Designing a minibinder for a DUF1579 protein

A methionine on a loop is the most distinctive residue of this site, which also offers aromatic rings, serines and lysines. The target is a DUF1579 domain-containing protein from Gammaproteobacteria, and the binder is a 68-residue miniprotein that meets it with two helices. Every structure and binding outcome here is predicted, and none is measured.

Target sequence: MQLLKIAGLLVCFGVVSLHAEEHPKISERPEVLKALDGDWVMSGDVMGKPVTYRMNAGPTLQGTFTEIHMDDVQVPSQYEARVLIGYDSESSTIIAHWLDSFGAKYSVPHGTGGVTDNSIQFSIPYGAASTFRDTFTYNPETNTWVFVLESSKADGTWKHFARYDVYRPKQGANKSMQPTTSAPAG

Starting binder: MKKNYTREEMIELAEELLPTFRHYIPAFANIFGQDPDNFDFDKMSDEDLDIMLDWMLDFREQQRAAQQ

Here is the predicted structure of the unmutated complex.
């Protein structure tokens, strides 16, 4: 009995210690991606129409990606997304997969881009005639973000699609900052 | 509103352009309160129809420029 318990414990320790292979450092998430971590409110517009989402972000896939989960505050929710952002330190690039409640057919392809100290930018080529450019800008003084989503135009400029102001929720966020007057059912 | 178009002309143009907008259809349906499989432009306000058409026309121009 004692030898079997000791042998099982030693095998577990020995295997764990010997399997700590040091790969070349896996890319640690850049600080700007870590700044997304936690709970947020997204408040802004899509094509001029007001929207509000709850947002949560954090490391996933053993810290190799950041996942952003956003969900419309309406009941029932009218939109949900999970955005996975991965960083490659060797190329200094990111990829971004935008998966949403419109379904698998509309959740491809992934985007590519990069980061700066206070921004994340990537482009998603959704079709031959349309590329989306997404810019997430961090303000460390206020601990807030602005997300700007834009669509390419023929003249080489960018058209506004969506803008979100992204800020930490207050305690009691369930008490809702919905419009204070009743709106007609949509 | 497009200054040179009646509402009926705008609806006809939106119906013509909608298949070109295929990858935006779910977003438009969500934002404008439409069924993505059966858009009803007659239920849209003039303001919403104008916003959607501006998107459709800009998308068409980008498609044309990409083919040149």
């Amino acid at each position: 009995m004692q030898l079997l318990k000791i042998a099982g414990l030693l095998v577990c320790f020995g295997v764990v210690s010997l399997h700590a292979e040091e790969h070349p450092k896996i890319s640690e998430r850049p600080e700007v991606l870590k700044a997304l971590d936690g709970d947020w409110v997204m408040s802004g517009d899509v094509m001029g129409k007001p929207v509000t989402y709850r947002m949560n972000a954090g490391p996933t896939l053993q810290g190799t990606f950041t996942e952003i989960h956003m969900d419309d505050v309406q009941v029932p929710s009218q939109y949900e997304a999970r955005v996975l952002i991965g960083y490659d330190s060797e190329s200094s690039t990111i990829i971004a997969h935008w998966l949403d409640s419109f379904g698998a057919k509309y959740s491809v392809p992934h985007g590519t881009g990069g980061v700066t100290d206070n921004s994340i930018q990537f482009s998603i080529p959704y079709g031959a005639a349309s590329t989306f450019r997404d810019t997430f800008t961090y303000n460390p003084e206020t601990n807030t973000w602005v997300f700007v989503l834009e669509s390419s135009k023929a003249d080489g400029t960018w058209k506004h699609f969506a803008r979100y102001d992204v800020y930490r929720p207050k305690q009691g966020a369930n008490k809702s900052m919905q419009p204070t007057t009743s709106a007609p059912a949509g | 509103m497009k200054k040179n178009y009646t509402r009926e002309e705008m609806i006809e143009l939106a119906e013509e352009l909608l298949p070109t907008f295929r990858h935006y259809i779910p977003a438009f349906a969500n934002i404008f309160g439409q069924d993505p499989d059966n858009f009803d432009f007659d239920k849209m306000s003039d303001e919403d129809l104008d916003i959607m058409l501006d998107w459709m026309l800009d998308f068409r121009e980008q498609q044309r420029a990409a083919q040149q």

At the start, the binder's first helix lies along target Met47, Lys49, Phe102 and Tyr106. Its second helix sets Trp55 against target Met47 and Phe161, while binder Asp48 and Asp58 form salt bridges with target Lys49 and Lys159, respectively. Each variant is made from the running best and judged against it.

Predicted affinity for the p.Ala66Leu variant stays about the same. Near the end of the second helix, alanine only grazes target Ala128, whereas leucine rests on both Ala128 and Ala129. This small patch apparently offers little reward, and binder Asn30 also loses touch with target Gln78. The starting design remains the running best.

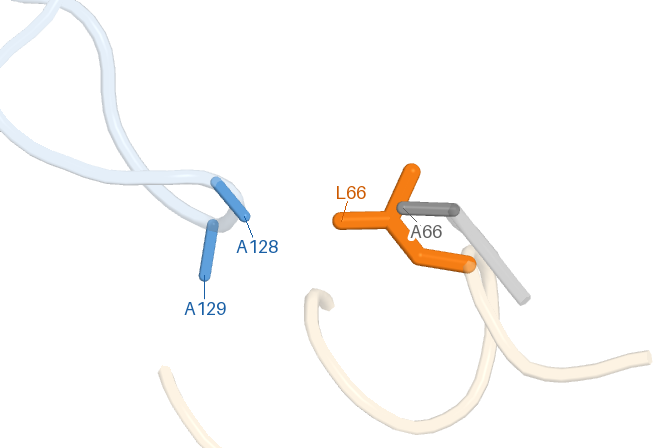
The p.Ala66Leu swap beside target Ala128 and Ala129, with the old side chain gray, the new one orange and target residues blue. In every panel, a dashed line is a polar contact in that particular model; the text goes by what most predictions agree on, which may be fewer bonds.

Where p.Ile51Leu and p.Ala66Val are made together, modelled affinity is essentially preserved. Leu51, in the second helix, meets target Met47 more fully than isoleucine does, while Val66 finds no lasting partner. These modest changes in hydrophobic shape are not carried forward.

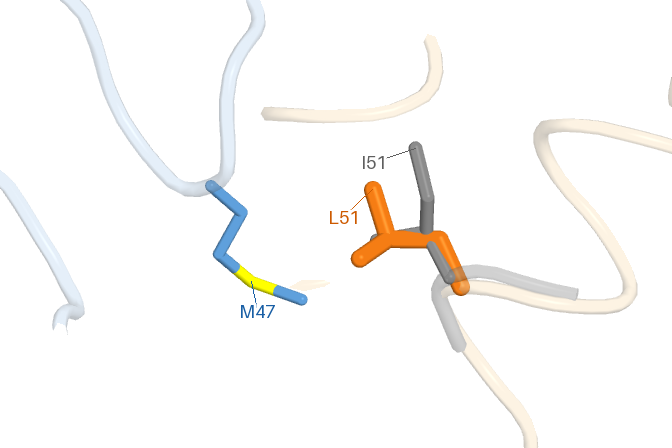
The p.Ile51Leu swap beside target Met47.

With p.Ala27Gln and p.Ala66Ser, computed binding holds about steady. Glutamine in the first helix leans on target Phe102 just as alanine does, and Ser66 still only brushes target Ala128. Neither polar group gains a hydrogen bond to the target, and neither swap is kept.

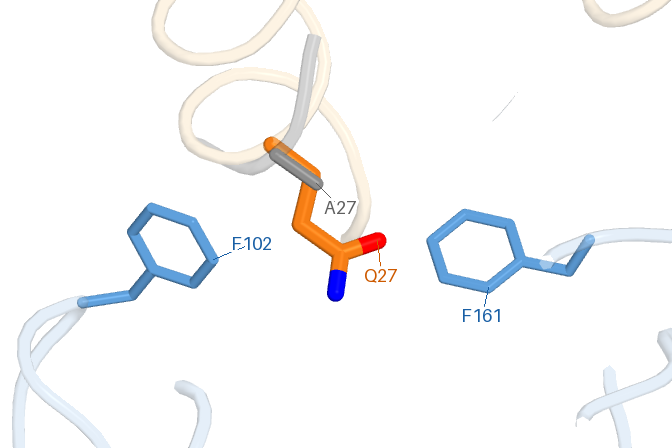
The p.Ala27Gln swap near target Phe102 and Phe161.

Edited by p.Gln62Ser, the binder is expected to bind about as strongly. Gln62, in the second helix, hydrogen-bonds to target Ser152 and the Ala129 backbone and lies along Lys153 and Ala154. The shorter serine keeps touching Ala129 and bonds to the Ala154 backbone instead, which may compensate. Glutamine stays.

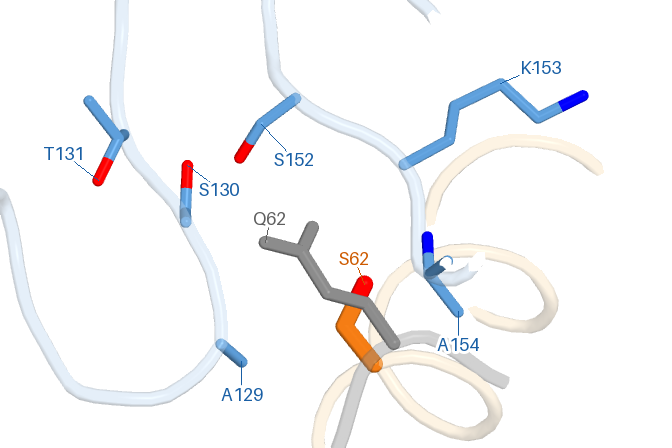
The p.Gln62Ser swap among target Ala129, Ser152, Lys153 and Ala154.

Predicted affinity for the variant with p.Tyr24Phe and p.Ala27Met goes up. Both sit in the first helix. Losing the hydroxyl at position 24 removes a hydrogen bond to target Ser130, but Met27 keeps alanine's contact with target Phe102 and extends to Met47 and Phe161. Binder Asp54 and Asp58 meanwhile lose some contact with target Lys159. A flexible nonpolar chain filling a hydrophobic space is a plausible explanation, though the two swaps cannot be credited separately. This becomes the running best.

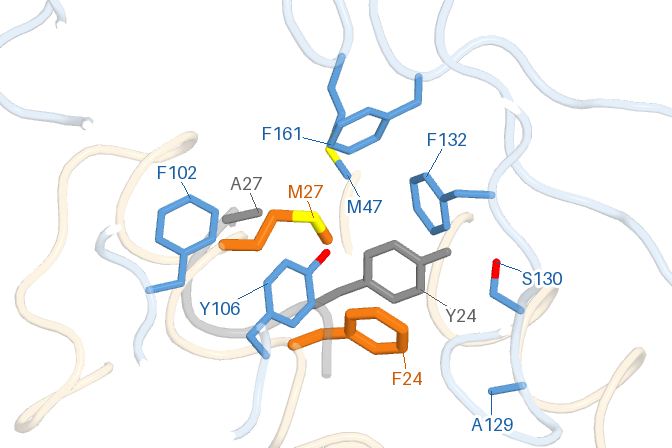
The p.Tyr24Phe and p.Ala27Met swaps with target Met47, Phe102, Ser130 and Phe161.

Where p.Asp54Gln and p.Glu61Val are made, modelled affinity falls sharply. Beforehand, these second-helix acids sit at the interface, Asp54 just reaching target Lys159 and Glu61 resting on target Ala154. Afterward, the binder cannot be placed reliably on the target. Lost negative charge or valine's poor fit in a helix could contribute, but there are no trustworthy new contacts to inspect. Both swaps are dropped.

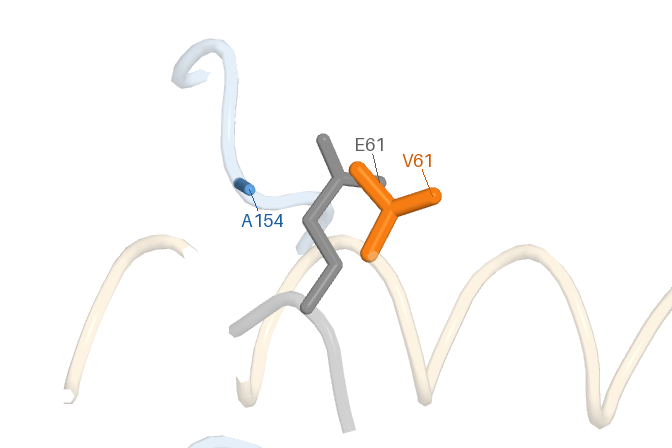
The p.Glu61Val swap beside target Ala154.

With p.His23Leu, predicted binding hardly moves. Histidine in the first helix skims target Tyr106 and Tyr126. Leucine settles against Tyr106, while binder Gln62 parts from target Ala129. The exchange seems roughly even, and His23 stays.

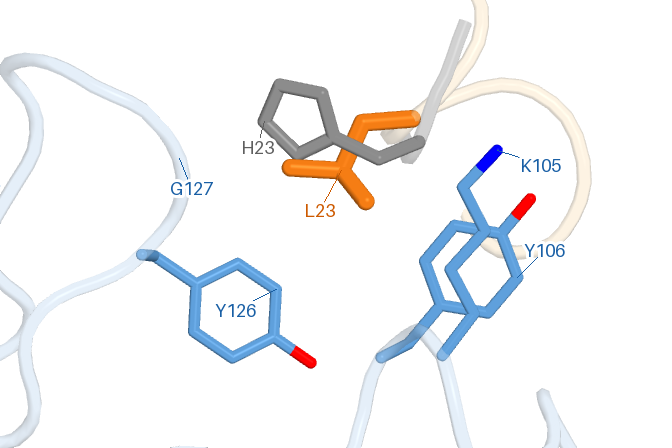
The p.His23Leu swap near target Tyr106 and Tyr126.

If the binder carries p.Phe59Gln, it is expected to bind less strongly. The second-helix ring that lies against target Ser130 gives way to an amide hydrogen-bonded to it. Neighbours rearrange too: binder Met27 leaves target Met47 as Ile51 meets it, and Trp55 trades packing against target Ser151 and His160 for contact with Phe132 and a hydrogen bond to Ser151. The ring may help organize this cluster, and it is retained.

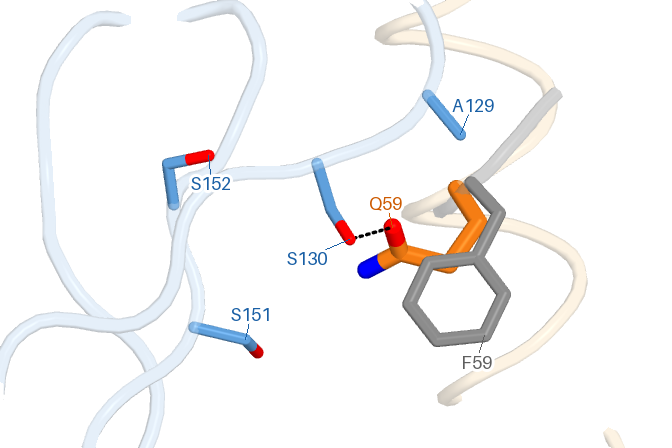
The p.Phe59Gln swap near target Ala129, Ser130, Ser151 and Ser152.

Predicted affinity for the variant with p.Gly33Met and p.Glu61Trp goes down steeply. Binder Gly33 lies in a loop with no stable target contact, and Glu61 lies against target Ala154. With both replaced, no dependable bound arrangement emerges. The loop may need glycine's flexibility, or position 61 may not tolerate a bulky neutral ring, but the contacts cannot say. Neither swap is kept.

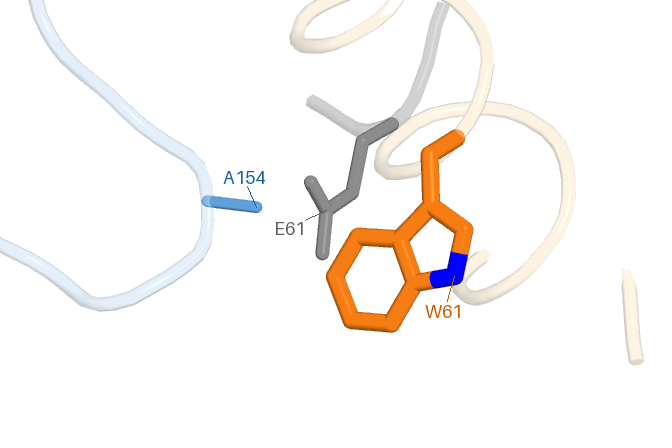
The p.Glu61Trp swap beside target Ala154, with the variant laid onto the earlier design's pose.

Where p.Phe32Ile and p.Glu61Asp are made, computed affinity is roughly preserved. Isoleucine at the end of the first helix takes over the ring's contact with target Lys49. Aspartate keeps the charge at position 61 but scarcely reaches target Ala154. Binder Phe21 and Phe24 pick up target Met47, and Phe24 also meets Phe161, without evident benefit. The running best stands.

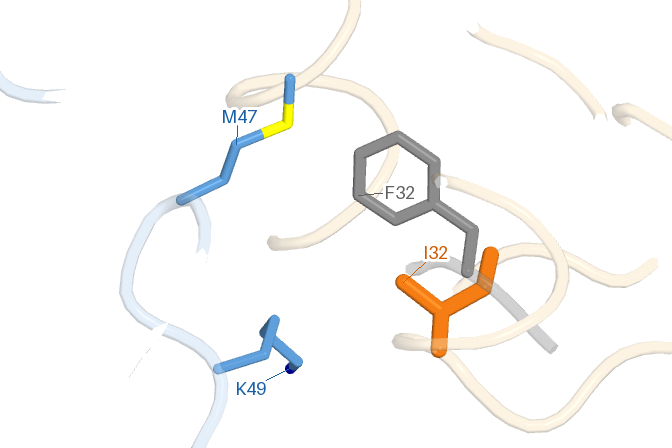
The p.Phe32Ile swap beside target Met47 and Lys49.

With p.Ile31Val, modelled binding rises. In the first helix, Ile31 touches target Val46, Met47, Lys49 and Phe161, whereas valine, one carbon smaller, keeps only Met47. The contacts alone do not explain the gain, although trimming a crowded side chain might let the helix sit more comfortably against the loop. Val31 joins Phe24 and Met27 in the running best.

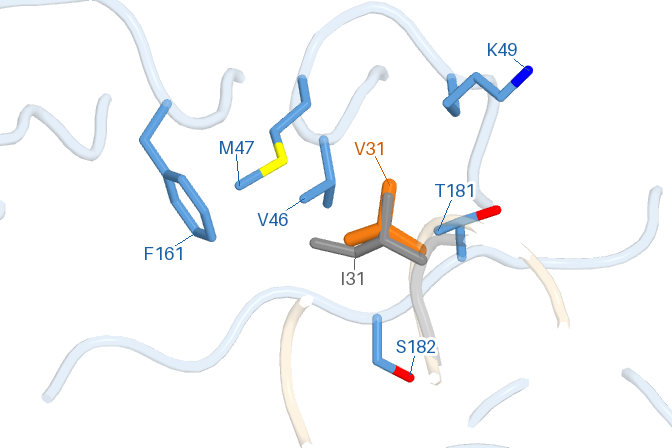
The p.Ile31Val swap among target Val46, Met47, Lys49 and Phe161.

Given p.Trp55Phe, the binder is predicted to bind less strongly. Tryptophan spans from target Met47 to the strand residues Ser151, Lys159, His160 and Phe161. Phenylalanine holds Met47 and Phe161 and adds Phe132, but lets go of the rest. New contacts from binder Val31, Ile51 and Gln62 apparently cannot replace the broad indole surface, so Trp55 stays.

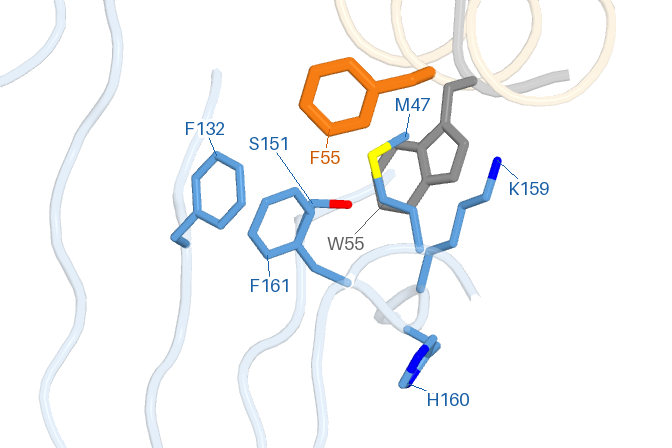
The p.Trp55Phe swap among target Met47, Phe132, Ser151, Lys159, His160 and Phe161.

Predicted affinity for the variant with p.Trp55Glu and p.Glu61Met goes far down. Glu55 still touches target Met47, hydrogen-bonds to Ser151 and forms a salt bridge with Lys159, but gives up His160 and Phe161. Position 61 only grazes target Ala154 before and after. Polar bonds probably cannot repay the loss of a large buried ring, though removing the acid at 61 may share the blame. The variant is discarded.

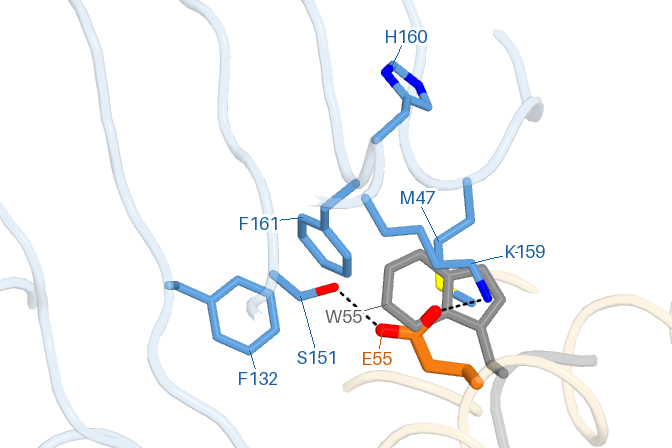
The p.Trp55Glu swap among target Met47, Ser151, Lys159, His160 and Phe161.

Where p.Met27Gln and p.Asp58Asn are made, modelled affinity declines. Gln27 keeps target Phe161 and touches Phe102 but loses Met47. Asn58 still lies against target Lys159 and bonds to the Ser152 backbone, yet being neutral it cannot keep the salt bridge. Either loss could matter, even with binder Val31 now reaching target Val46 and Lys49. Met27 and Asp58 remain.

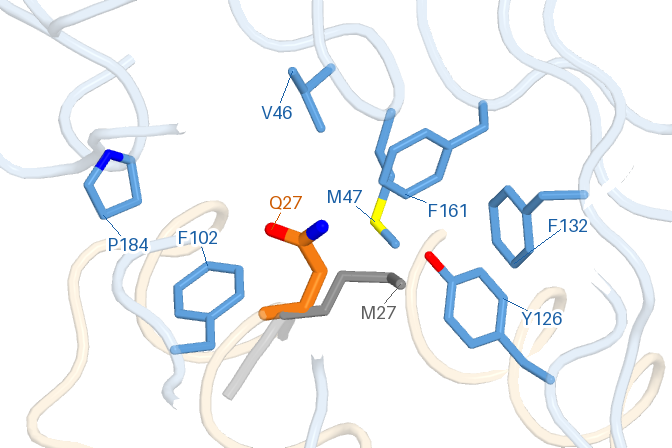
The p.Met27Gln swap among target Met47, Phe102 and Phe161.

With p.Asn30Gly, computed binding drops. Asparagine in the first helix rests against target Phe102, while glycine only just approaches Gln78. Leaving that ring uncovered, and perhaps loosening the helix, seems to outweigh a new contact between binder Val31 and target Lys49. The swap is not kept.

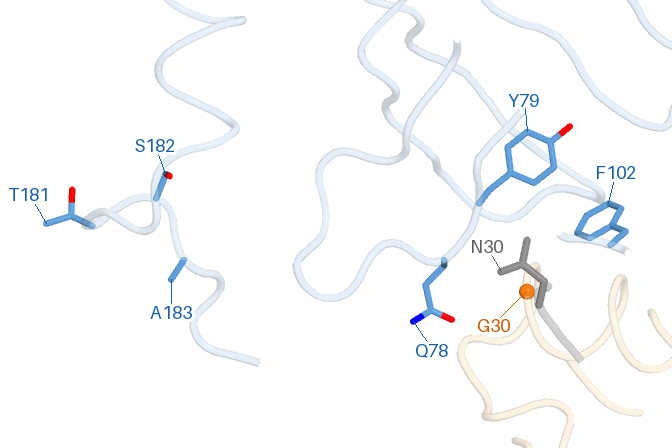
The p.Asn30Gly swap near target Gln78, Tyr79 and Phe102.

If the binder takes p.Asn30Tyr, it is expected to bind about as strongly. Tyrosine keeps target Phe102, adds Gln78 and Tyr79, and hydrogen-bonds to Tyr53 and Asp72. Binder Val31 also gains target Val46 and Lys49. The richer interface brings no clear advantage, possibly because its polar groups must shed water to pair up. Asn30 stays.

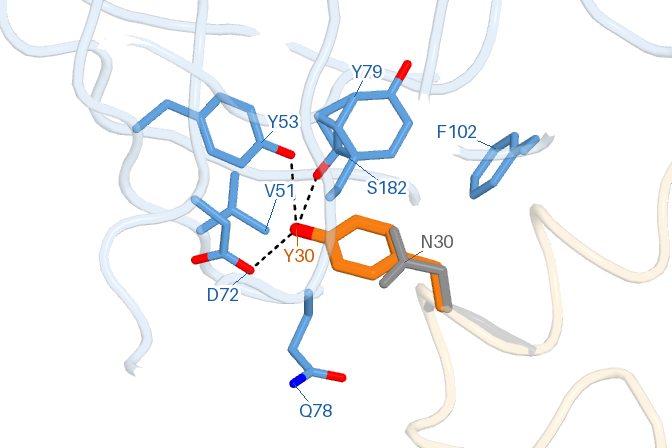
The p.Asn30Tyr swap among target Tyr53, Asp72, Gln78, Tyr79 and Phe102.

The best design overall carries p.Tyr24Phe, p.Ala27Met and p.Ile31Val. It is predicted to bind far better than the start, and its interface is modelled with confidence.

Final binder: MKKNYTREEMIELAEELLPTFRHFIPMFANVFGQDPDNFDFDKMSDEDLDIMLDWMLDFREQQRAAQQ

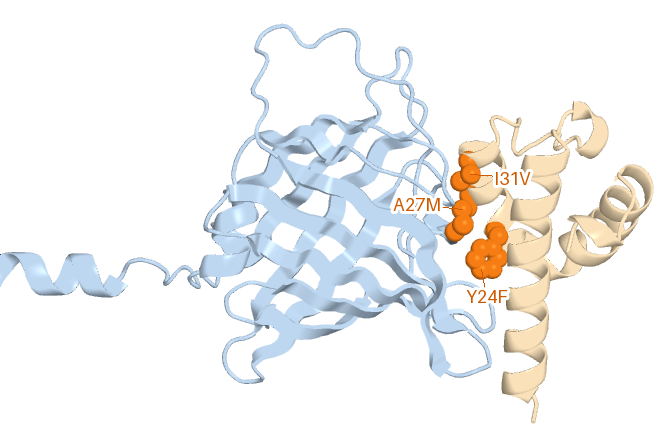
The final complex, with the target pale blue, the binder pale orange and the side chains that differ from the start as orange spheres.

The predictions favor a well-fitted hydrophobic cover for target Met47, supplied by binder Met27, Phe28, Val31, Phe32 and Trp55. Of the residues tried, position 55 does best with tryptophan and position 31 with valine, while position 27 appears to suit a long nonpolar chain. Binder His23, Phe24, Pro26 and Asn30 meet the neighbouring aromatics, target Phe102, Tyr106, Tyr126 and Phe132. Around this core, binder Asp48 and Asp58 pair with target Lys49 and Lys159, and position 62 accepts either glutamine or serine for hydrogen bonding.

The predictions disfavor a smaller ring at binder position 55, glutamine in place of Phe59, and glycine at 30. Keeping an acid at 61 is prudent, since every variant lacking one fares far worse, although each also carries a second swap. Extra contacts at positions 23, 30 and 66 bring no clear predicted gain, and new hydrogen bonds do not appear to make up for lost packing around target Met47 and Phe161.